# Nanobody designs against a YCII-related domain-containing protein

The target, a YCII-related domain-containing protein from Chitinibacteraceae: MRYIVRFHDRPDTAALRHEVLAAHLAWLEQHRDQVLVAGSLWPEAAERAEGGLWIVEADSEAAIRDWMQTDPFWTCGLRASVEIFRWRKAFPERNVAV

The starting nanobody, numbered sequentially along its chain: QVKLQESGGGLVQPGGSLRLSCASSVPITSFFAMGWYRQAPGKQRELVAGIESNGGLAYADSVKGRFTISRDDAKNTVFLQMNSLTTEDTAVYYCNAPRLAGGGIQEYWGQGTQVTVSS

A model of the two together, with the target as the first chain:
Amino acid sequence: MRYIVRFHDRPDTAALRHEVLAAHLAWLEQHRDQVLVAGSLWPEAAERAEGGLWIVEADSEAAIRDWMQTDPFWTCGLRASVEIFRWRKAFPERNVAV
Amino acid sequence: QVKLQESGGGLVQPGGSLRLSCASSVPITSFFAMGWYRQAPGKQRELVAGIESNGGLAYADSVKGRFTISRDDAKNTVFLQMNSLTTEDTAVYYCNAPRLAGGGIQEYWGQGTQVTVSS
Repeated sequence: MRYIVRFHDRPDTAALRHEVLAAHLAWLEQHRDQVLVAGSLWPEAAERAEGGLWIVEADSEAAIRDWMQTDPFWTCGLRASVEIFRWRKAFPERNVAV
Repeated sequence: QVKLQESGGGLVQPGGSLRLSCASSVPITSFFAMGWYRQAPGKQRELVAGIESNGGLAYADSVKGRFTISRDDAKNTVFLQMNSLTTEDTAVYYCNAPRLAGGGIQEYWGQGTQVTVSS
């Protein structure tokens, strides 16, 4: 089942994010079968990321909440909150490289 | 083999300026981030400034407004402009760059350059 996971970051965390980024990217590589797409969210005028977005394949929201807790961005305290939604394509046959 | 080489350290008086350079033997566009760390005697190494390939910037609170990180992709070099130096900035400064290689994350470090702020 496909999900969207949206993170909101705590303020004043750019240095923390930089220090943890390598570990986070390594974690994403290890979970590439679940976290199919990952990226940072930038408000239009922002000079830094203020959140993250994943496209996830998982059995349930509860499963996502369970394994996401080992993400270094989560364990270091960068993320203030998370929202998880089921997601479906409007055009099921359309495939776009993202 | 990836090599990072720092230069530009030295002795400077308080209030002075220095510009550090970190030259890479490979295109710096191959790294997802680059950063400057420093370590004073008896202290832990700390992040000074970082720049991500997507343009994100990070600064330690103690250097914000005084130091500026930048990159020149054509020269495969990252820079740290250090202004308004104080004795608390005395440390060995290290360049760091991680990338994806061989199915994992590989981190590279320079040998370090000494910065000494003394009257």

The structures and binding effects described here, however plausible, are computed and have not been measured.

1. In simulations of the complex, the G35R+G50S+E52T variant binds less favorably than the template, meaning the best design so far, here the starting nanobody. It has no reliable pose. In the template, Glu52 of CDR2 forms a salt bridge with target Arg17 and packs against target Leu21, while Gly35 and Gly50 graze target His18. Threonine cannot keep the charge pair, and side chains in place of the glycines may crowd the histidine. Any of these could be responsible.

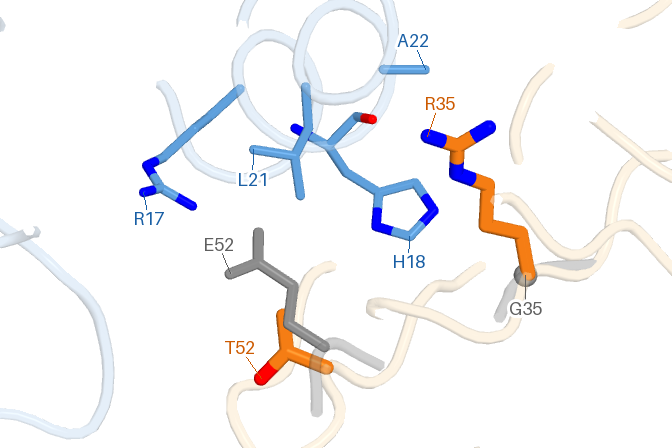
E52T and G35R, overlaid on the template's pose near target Arg17, His18, Leu21 and Ala22, with old side chains gray, new ones orange and target residues blue. In every panel, a dashed line is a polar contact in that particular model; the text follows the consensus of the predictions, so the two can differ.

2. N54D+P98F+G103H likely favors complex formation, and this design becomes the template. Asp54 keeps the asparagine's packing on target Trp42 and adds a salt bridge to target Arg17 and a hydrogen bond to target Ser40. In CDR3, Phe98 rests on target Ala22, which proline only grazed, and His103 just reaches target Glu29 and Arg32. The binder's Glu52 also gains packing and a hydrogen bond with target His18. Added charge pairing and nonpolar contact are both plausible contributors.

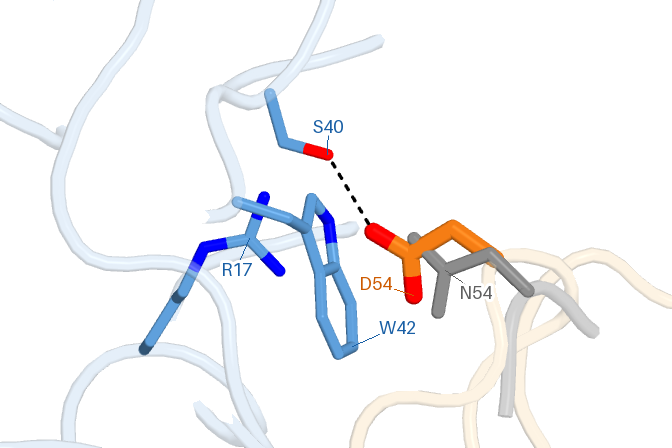
N54D with target Arg17, Ser40 and Trp42.

3. As a result of F98R+I105L, predicted affinity decreases. Arg98 gives up the ring's packing on target Ala22 for hydrogen bonds to target His18, and Leu105 keeps target Ala22 but loses Ala26. Other contacts shift, with the binder's Leu47 leaving target Glu19 and its Asp54 no longer packing on target Trp42. The new hydrogen bonds apparently do not repay the lost packing, perhaps because a charged group is costly to bury against this largely nonpolar stretch of helix.

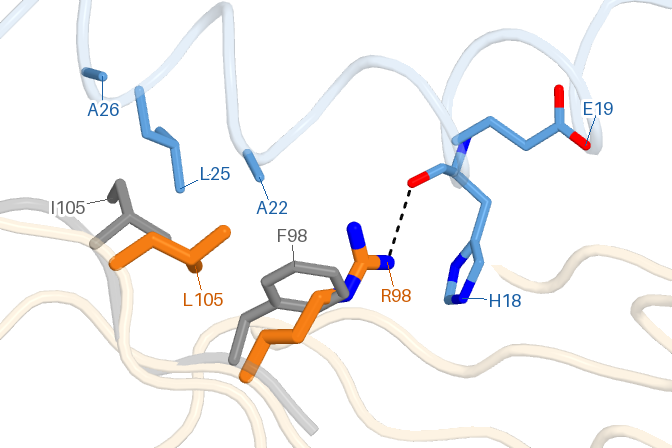
F98R and I105L with target His18, Glu19, Ala22, Leu25 and Ala26.

4. Given E52L+D54E+G56S, predicted binding drops sharply, and the model cannot place the binder with confidence. All three changes fall in CDR2. Leucine can supply neither Glu52's salt bridge to target Arg17 nor its hydrogen bond to target His18. Glu54 keeps the charge but may overshoot the aspartate's position by target Ser40, and Ser56 replaces a flexible glycine near target Trp42. Without a pose, these explanations remain tentative.

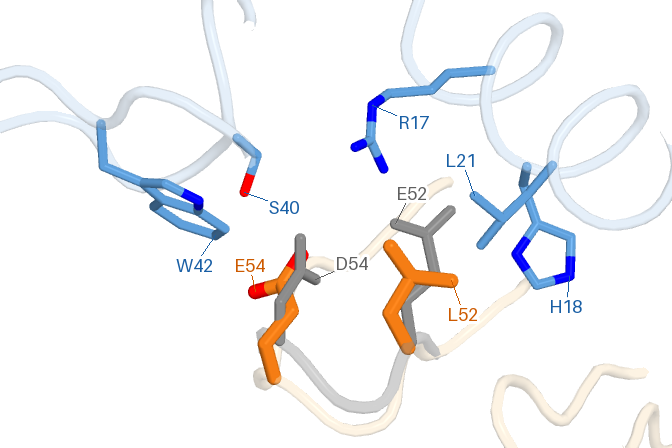
E52L and D54E, overlaid on the template's pose near target Arg17, His18, Leu21, Ser40 and Trp42.

5. The modelled L57W+A58V variant binds far less favorably than the template. Leu57 only brushed target Ala14, whereas Trp57 packs against target Glu47 and makes a backbone hydrogen bond to target Arg48. Val58 keeps the alanine's contacts with target Ala14 and His18 and adds Ala15. These gains do not explain the result, though the extra bulk could strain the fit of CDR2.

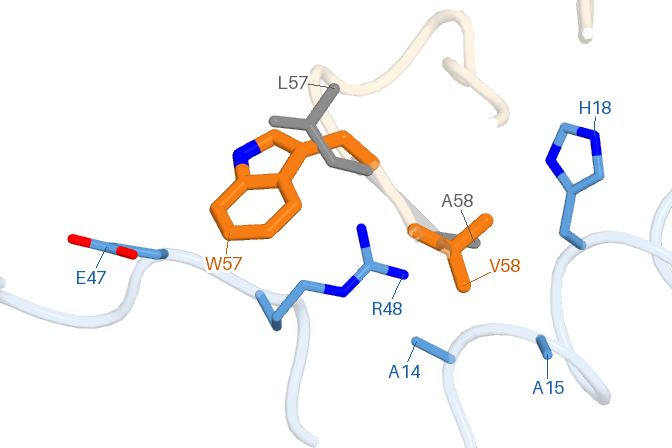
A58V and L57W with target Ala14, Ala15, His18, Glu47 and Arg48.

6. F32L+Q106V likely promotes complex formation, and both changes are carried forward. In CDR1, Phe32 covered target Leu21, Ala22 and Leu25, while the smaller Leu32 holds only Leu25. The binder's Phe98 now spreads over that whole patch, and its Leu100 reaches target Glu29. The leucine may make room for the CDR3 ring, although Val106, which like the glutamine has no lasting target contact, could help indirectly. The gain comes even though Asp54 loses its salt bridge to target Arg17.

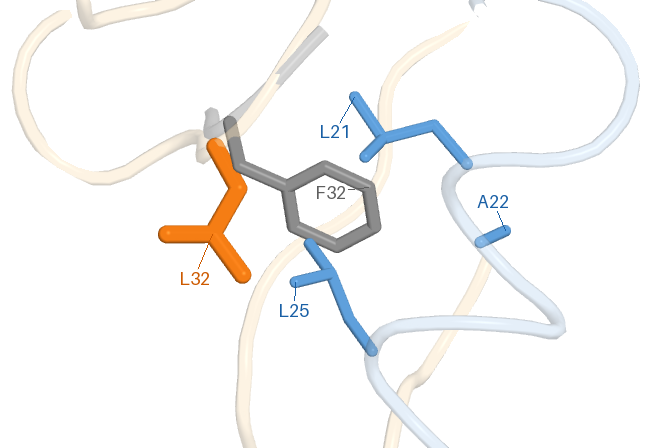
F32L with target Leu21, Ala22 and Leu25.

7. With G50H+I51S+G56D, computed affinity decreases greatly, and no dependable pose emerges. In the template, Gly50 and Ile51 lie at the edge of target His18, and Gly56 at the edge of target Trp42. Such light contact need not mean spare room. A histidine ring at 50 may not fit, serine may weaken the binder's own packing at 51, and aspartate may restrict the loop at 56.

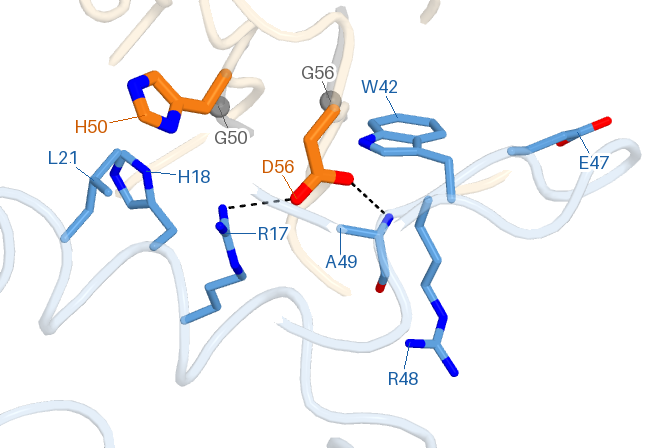
G56D and G50H with target Arg17, His18, Leu21, Trp42, Glu47 and Arg48.

8. Predicted binding, given G35Y+D54G+L100D, falls steeply, and the binder's placement is uncertain. Tyr35 puts a large ring where glycine skimmed target His18. Gly54 removes the side chain that lay by target Ser40 and Trp42. Asp100 brings a negative charge to where leucine packed against target Glu29, which could be repulsive. Each is a possible liability, and this design cannot separate them.

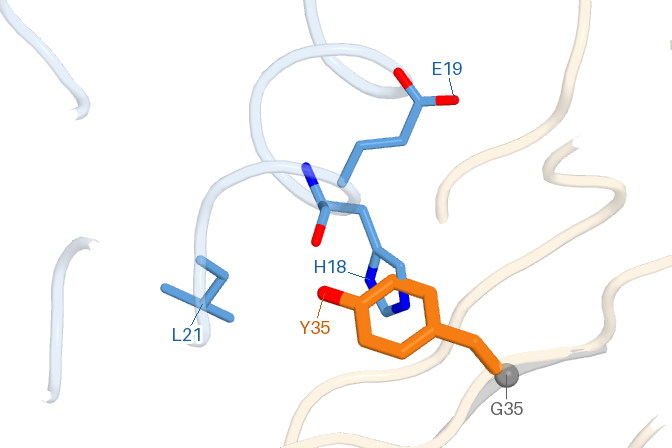
G35Y, overlaid on the template's pose near target His18, Glu19 and Leu21.

9. In simulations, the G50S+D54W variant binds much less favorably than the template and has no trustworthy pose. Tryptophan replaces the aspartate that hydrogen-bonded to target Ser40 and packed on target Trp42, while serine adds a small side chain near target His18. Every design so far that replaces Gly50 lacks a clear pose, which suggests little space there, but the bulky Trp54 is also a suspect.

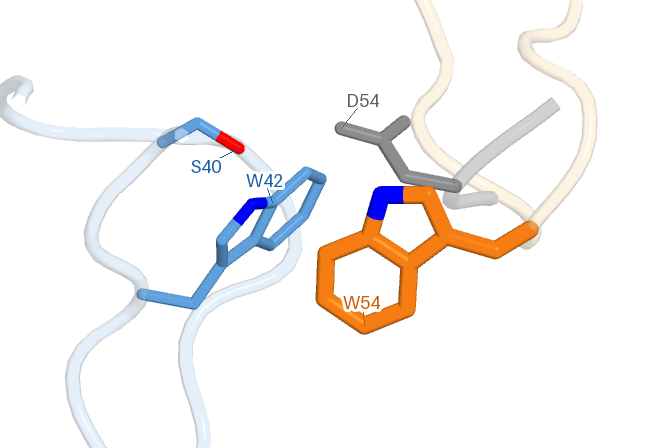
D54W with target Ser40 and Trp42.

10. L32M+I51F+F98M likely disfavors complex formation. Met32 keeps the leucine's contact with target Leu25, and Phe51 grazes target His18 much as isoleucine did. The visible difference is at 98, where methionine still meets target Leu21 and Ala22 but no longer Leu25. A broad, rigid ring probably covers this patch better than a flexible chain, though the other changes may share the cost.

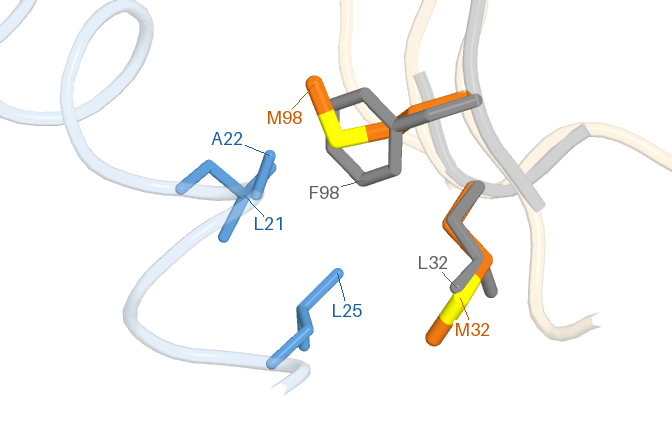
F98M and L32M with target Leu21, Ala22 and Leu25.

11. As a result of L32M+G50Y+L100K, predicted affinity falls a long way, with no convincing pose. Lys100 could in principle pair with target Glu29, where leucine packed, but there is no reliable structure to show it. Met32 was compatible with a pose in design 10. Suspicion therefore falls mainly on Tyr50, another replacement of the glycine beside target His18.

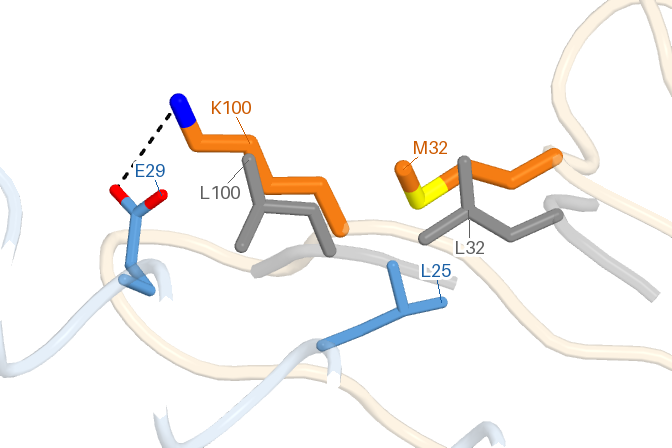
L100K and L32M with target Leu25 and Glu29.

12. Given G55P+F98H, modelled binding drops heavily. His98 retains only target Ala22 from the patch that phenylalanine covered, so a smaller, polar ring seems a poor match for target Leu21 and Leu25. Pro55 packs on target Trp42, which glycine hardly reached, but neighboring Asp54 loses its hold on target Ser40 and Trp42, perhaps because proline reshapes the turn. The binder's Leu100 also leaves target Glu29.

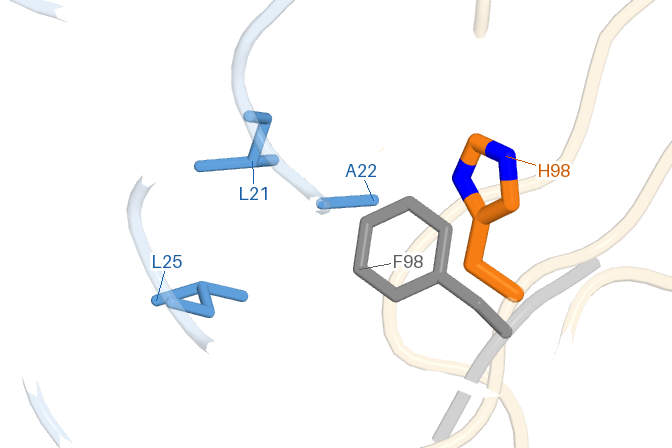
F98H with target Leu21, Ala22 and Leu25.

13. The simulated I51T+D54W variant binds about as favorably as the template, which stays in place. Trp54 loses the hydrogen bond to target Ser40 and only brushes target Trp42. Thr51 remains marginal to target His18, while the binder's Met34 gains a backbone hydrogen bond to that histidine. The contacts of Asp54 thus look dispensable. Since design 9 also carries D54W, its large loss now points to G50S, unless Thr51 compensates here.

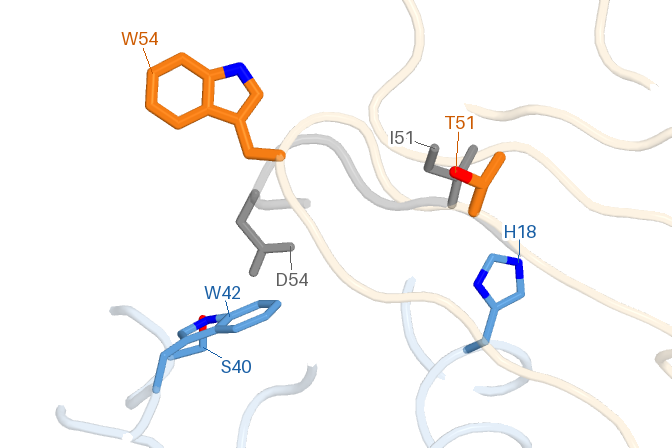
D54W and I51T with target His18, Ser40 and Trp42.

14. D54N+G104E likely favors complex formation, giving a new template. Position 54 returns to its starting asparagine, now only skimming target Ser40 and Trp42, and Glu52 loses its hydrogen bond to target His18. Glu104 has no persistent target contact, where glycine grazed target Glu29, but the adjacent His103 now packs against and hydrogen-bonds to Glu29. The glutamate may help by positioning CDR3, although neither change is tested alone.

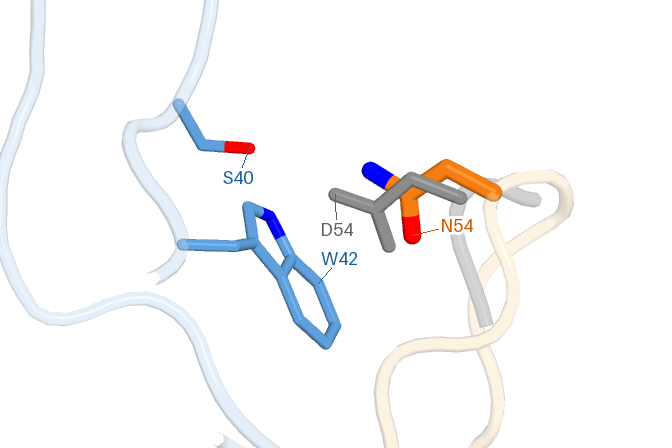
D54N with target Ser40 and Trp42.

15. With E52Y+N54D+H103G, predicted affinity decreases sharply, and the pose becomes unreliable. Tyr52 removes the charge that paired with target Arg17, and Gly103 removes the side chain that hydrogen-bonded to target Glu29 and packed against target Arg32. Asp54 was present in earlier templates, so it is the least likely cause. Weakening polar contacts at both ends of the interface is the more plausible one.

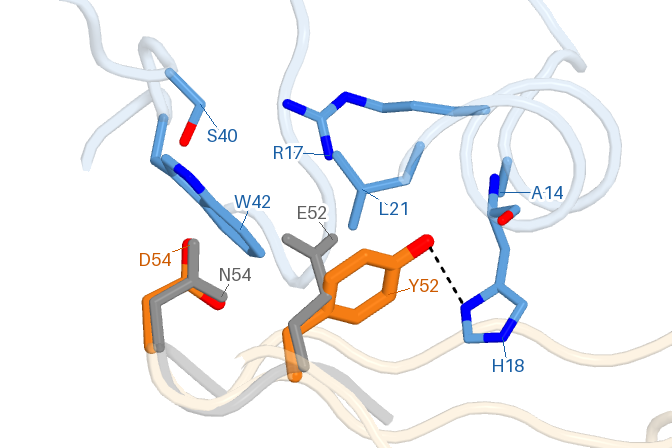
E52Y and N54D, overlaid on the template's pose near target Arg17, His18, Leu21, Ser40 and Trp42.

16. Computed binding, given N54H+A58L, drops by a wide margin. His54 gives up the asparagine's faint contacts with target Ser40 and Trp42. Leu58, like valine in design 5, adds target Ala15 to the alanine's contacts with Ala14 and His18. Far away in CDR3, Glu107 stops packing on target Ala22. Both designs that enlarge residue 58 fare much worse, suggesting that bulk here disturbs the way the binder sits on the helix.

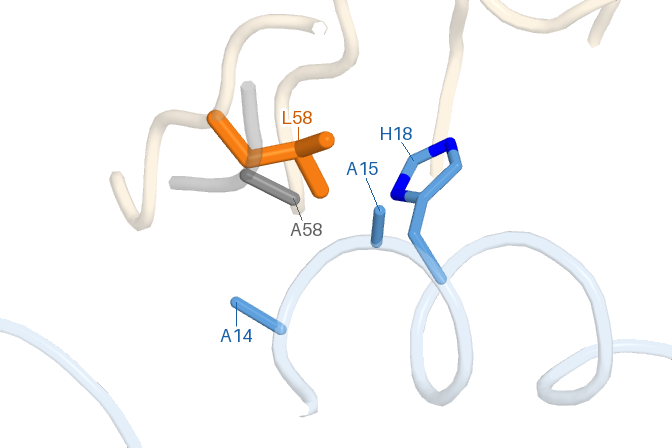
A58L with target Ala14, Ala15 and His18.

17. In simulations of the complex, the L32Y+M34I+I105R variant binds far less favorably than the template. Tyr32 keeps the contact with target Leu25, and Ile34 remains as marginal to target His18 as methionine was. Arg105 holds only target Ala22, where isoleucine also covered Leu25 and Ala26. The binder's Leu100 shifts from target Glu29 toward those residues, and His103 loses its hydrogen bond to Glu29 and its packing on target Arg32. A long, charged side chain on this nonpolar surface may unsettle CDR3.

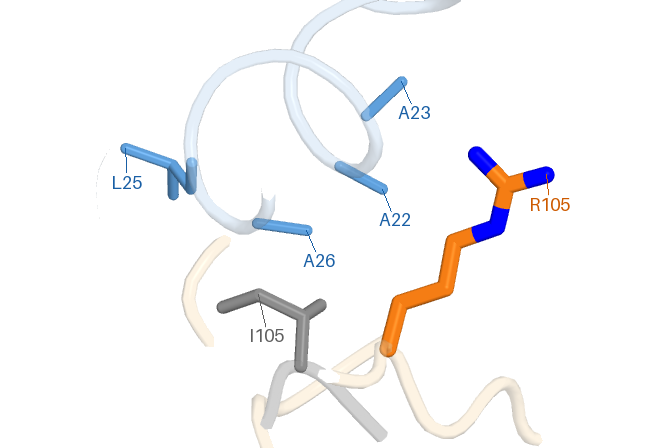
I105R with target Ala22, Ala23, Leu25 and Ala26.

Design 14 is the best overall. It differs from the start by F32L+P98F+G103H+G104E+Q106V, has a confidently modelled interface, and is predicted to bind far more favorably.

Its sequence: QVKLQESGGGLVQPGGSLRLSCASSVPITSFLAMGWYRQAPGKQRELVAGIESNGGLAYADSVKGRFTISRDDAKNTVFLQMNSLTTEDTAVYYCNAFRLAGHEIVEYWGQGTQVTVSS

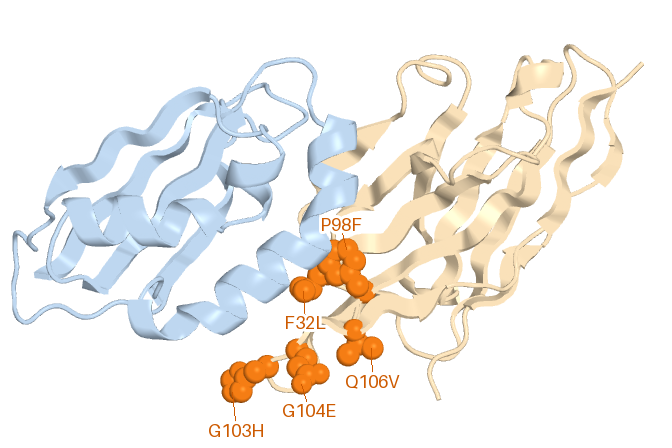
The final complex, with the target pale blue, the binder pale orange and the side chains that differ from the start as orange spheres.

The predictions favor a binder that covers the target's helical face from Ala14 to Arg32, with nonpolar packing in the middle and a polar contact toward each end. Because every design combines changes, the preferences at single positions are inferences.

In the middle, target Leu21, Ala22, Leu25 and Ala26 are best matched by a nonpolar ring at binder position 98, isoleucine at 105 and the modestly sized Leu32, with Glu107 also resting on Ala22. Toward one end, binder Glu52 pairs with target Arg17, framework Leu47 packs on target Ala15, His18 and Glu19, and the small Ala58 fits against target Ala14 and His18. Toward the other, binder His103 hydrogen-bonds to target Glu29 and packs on target Arg32, supported by Leu100. Binder Glu104 and Val106 accompany predicted gains without steady contacts of their own, and position 54 appears to need no strong contact.

The predictions argue against replacing binder Gly35 or Gly50 beside target His18, removing the charge at 52, enlarging Ala58, or putting polar or charged side chains at 98 and 105. Designs that alter the binder's Gly55 or Gly56 also fare poorly, though other changes could account for that. Extra contacts alone are a poor guide, since bulkier residues in CDR2 can touch more of this target while predicted binding falls.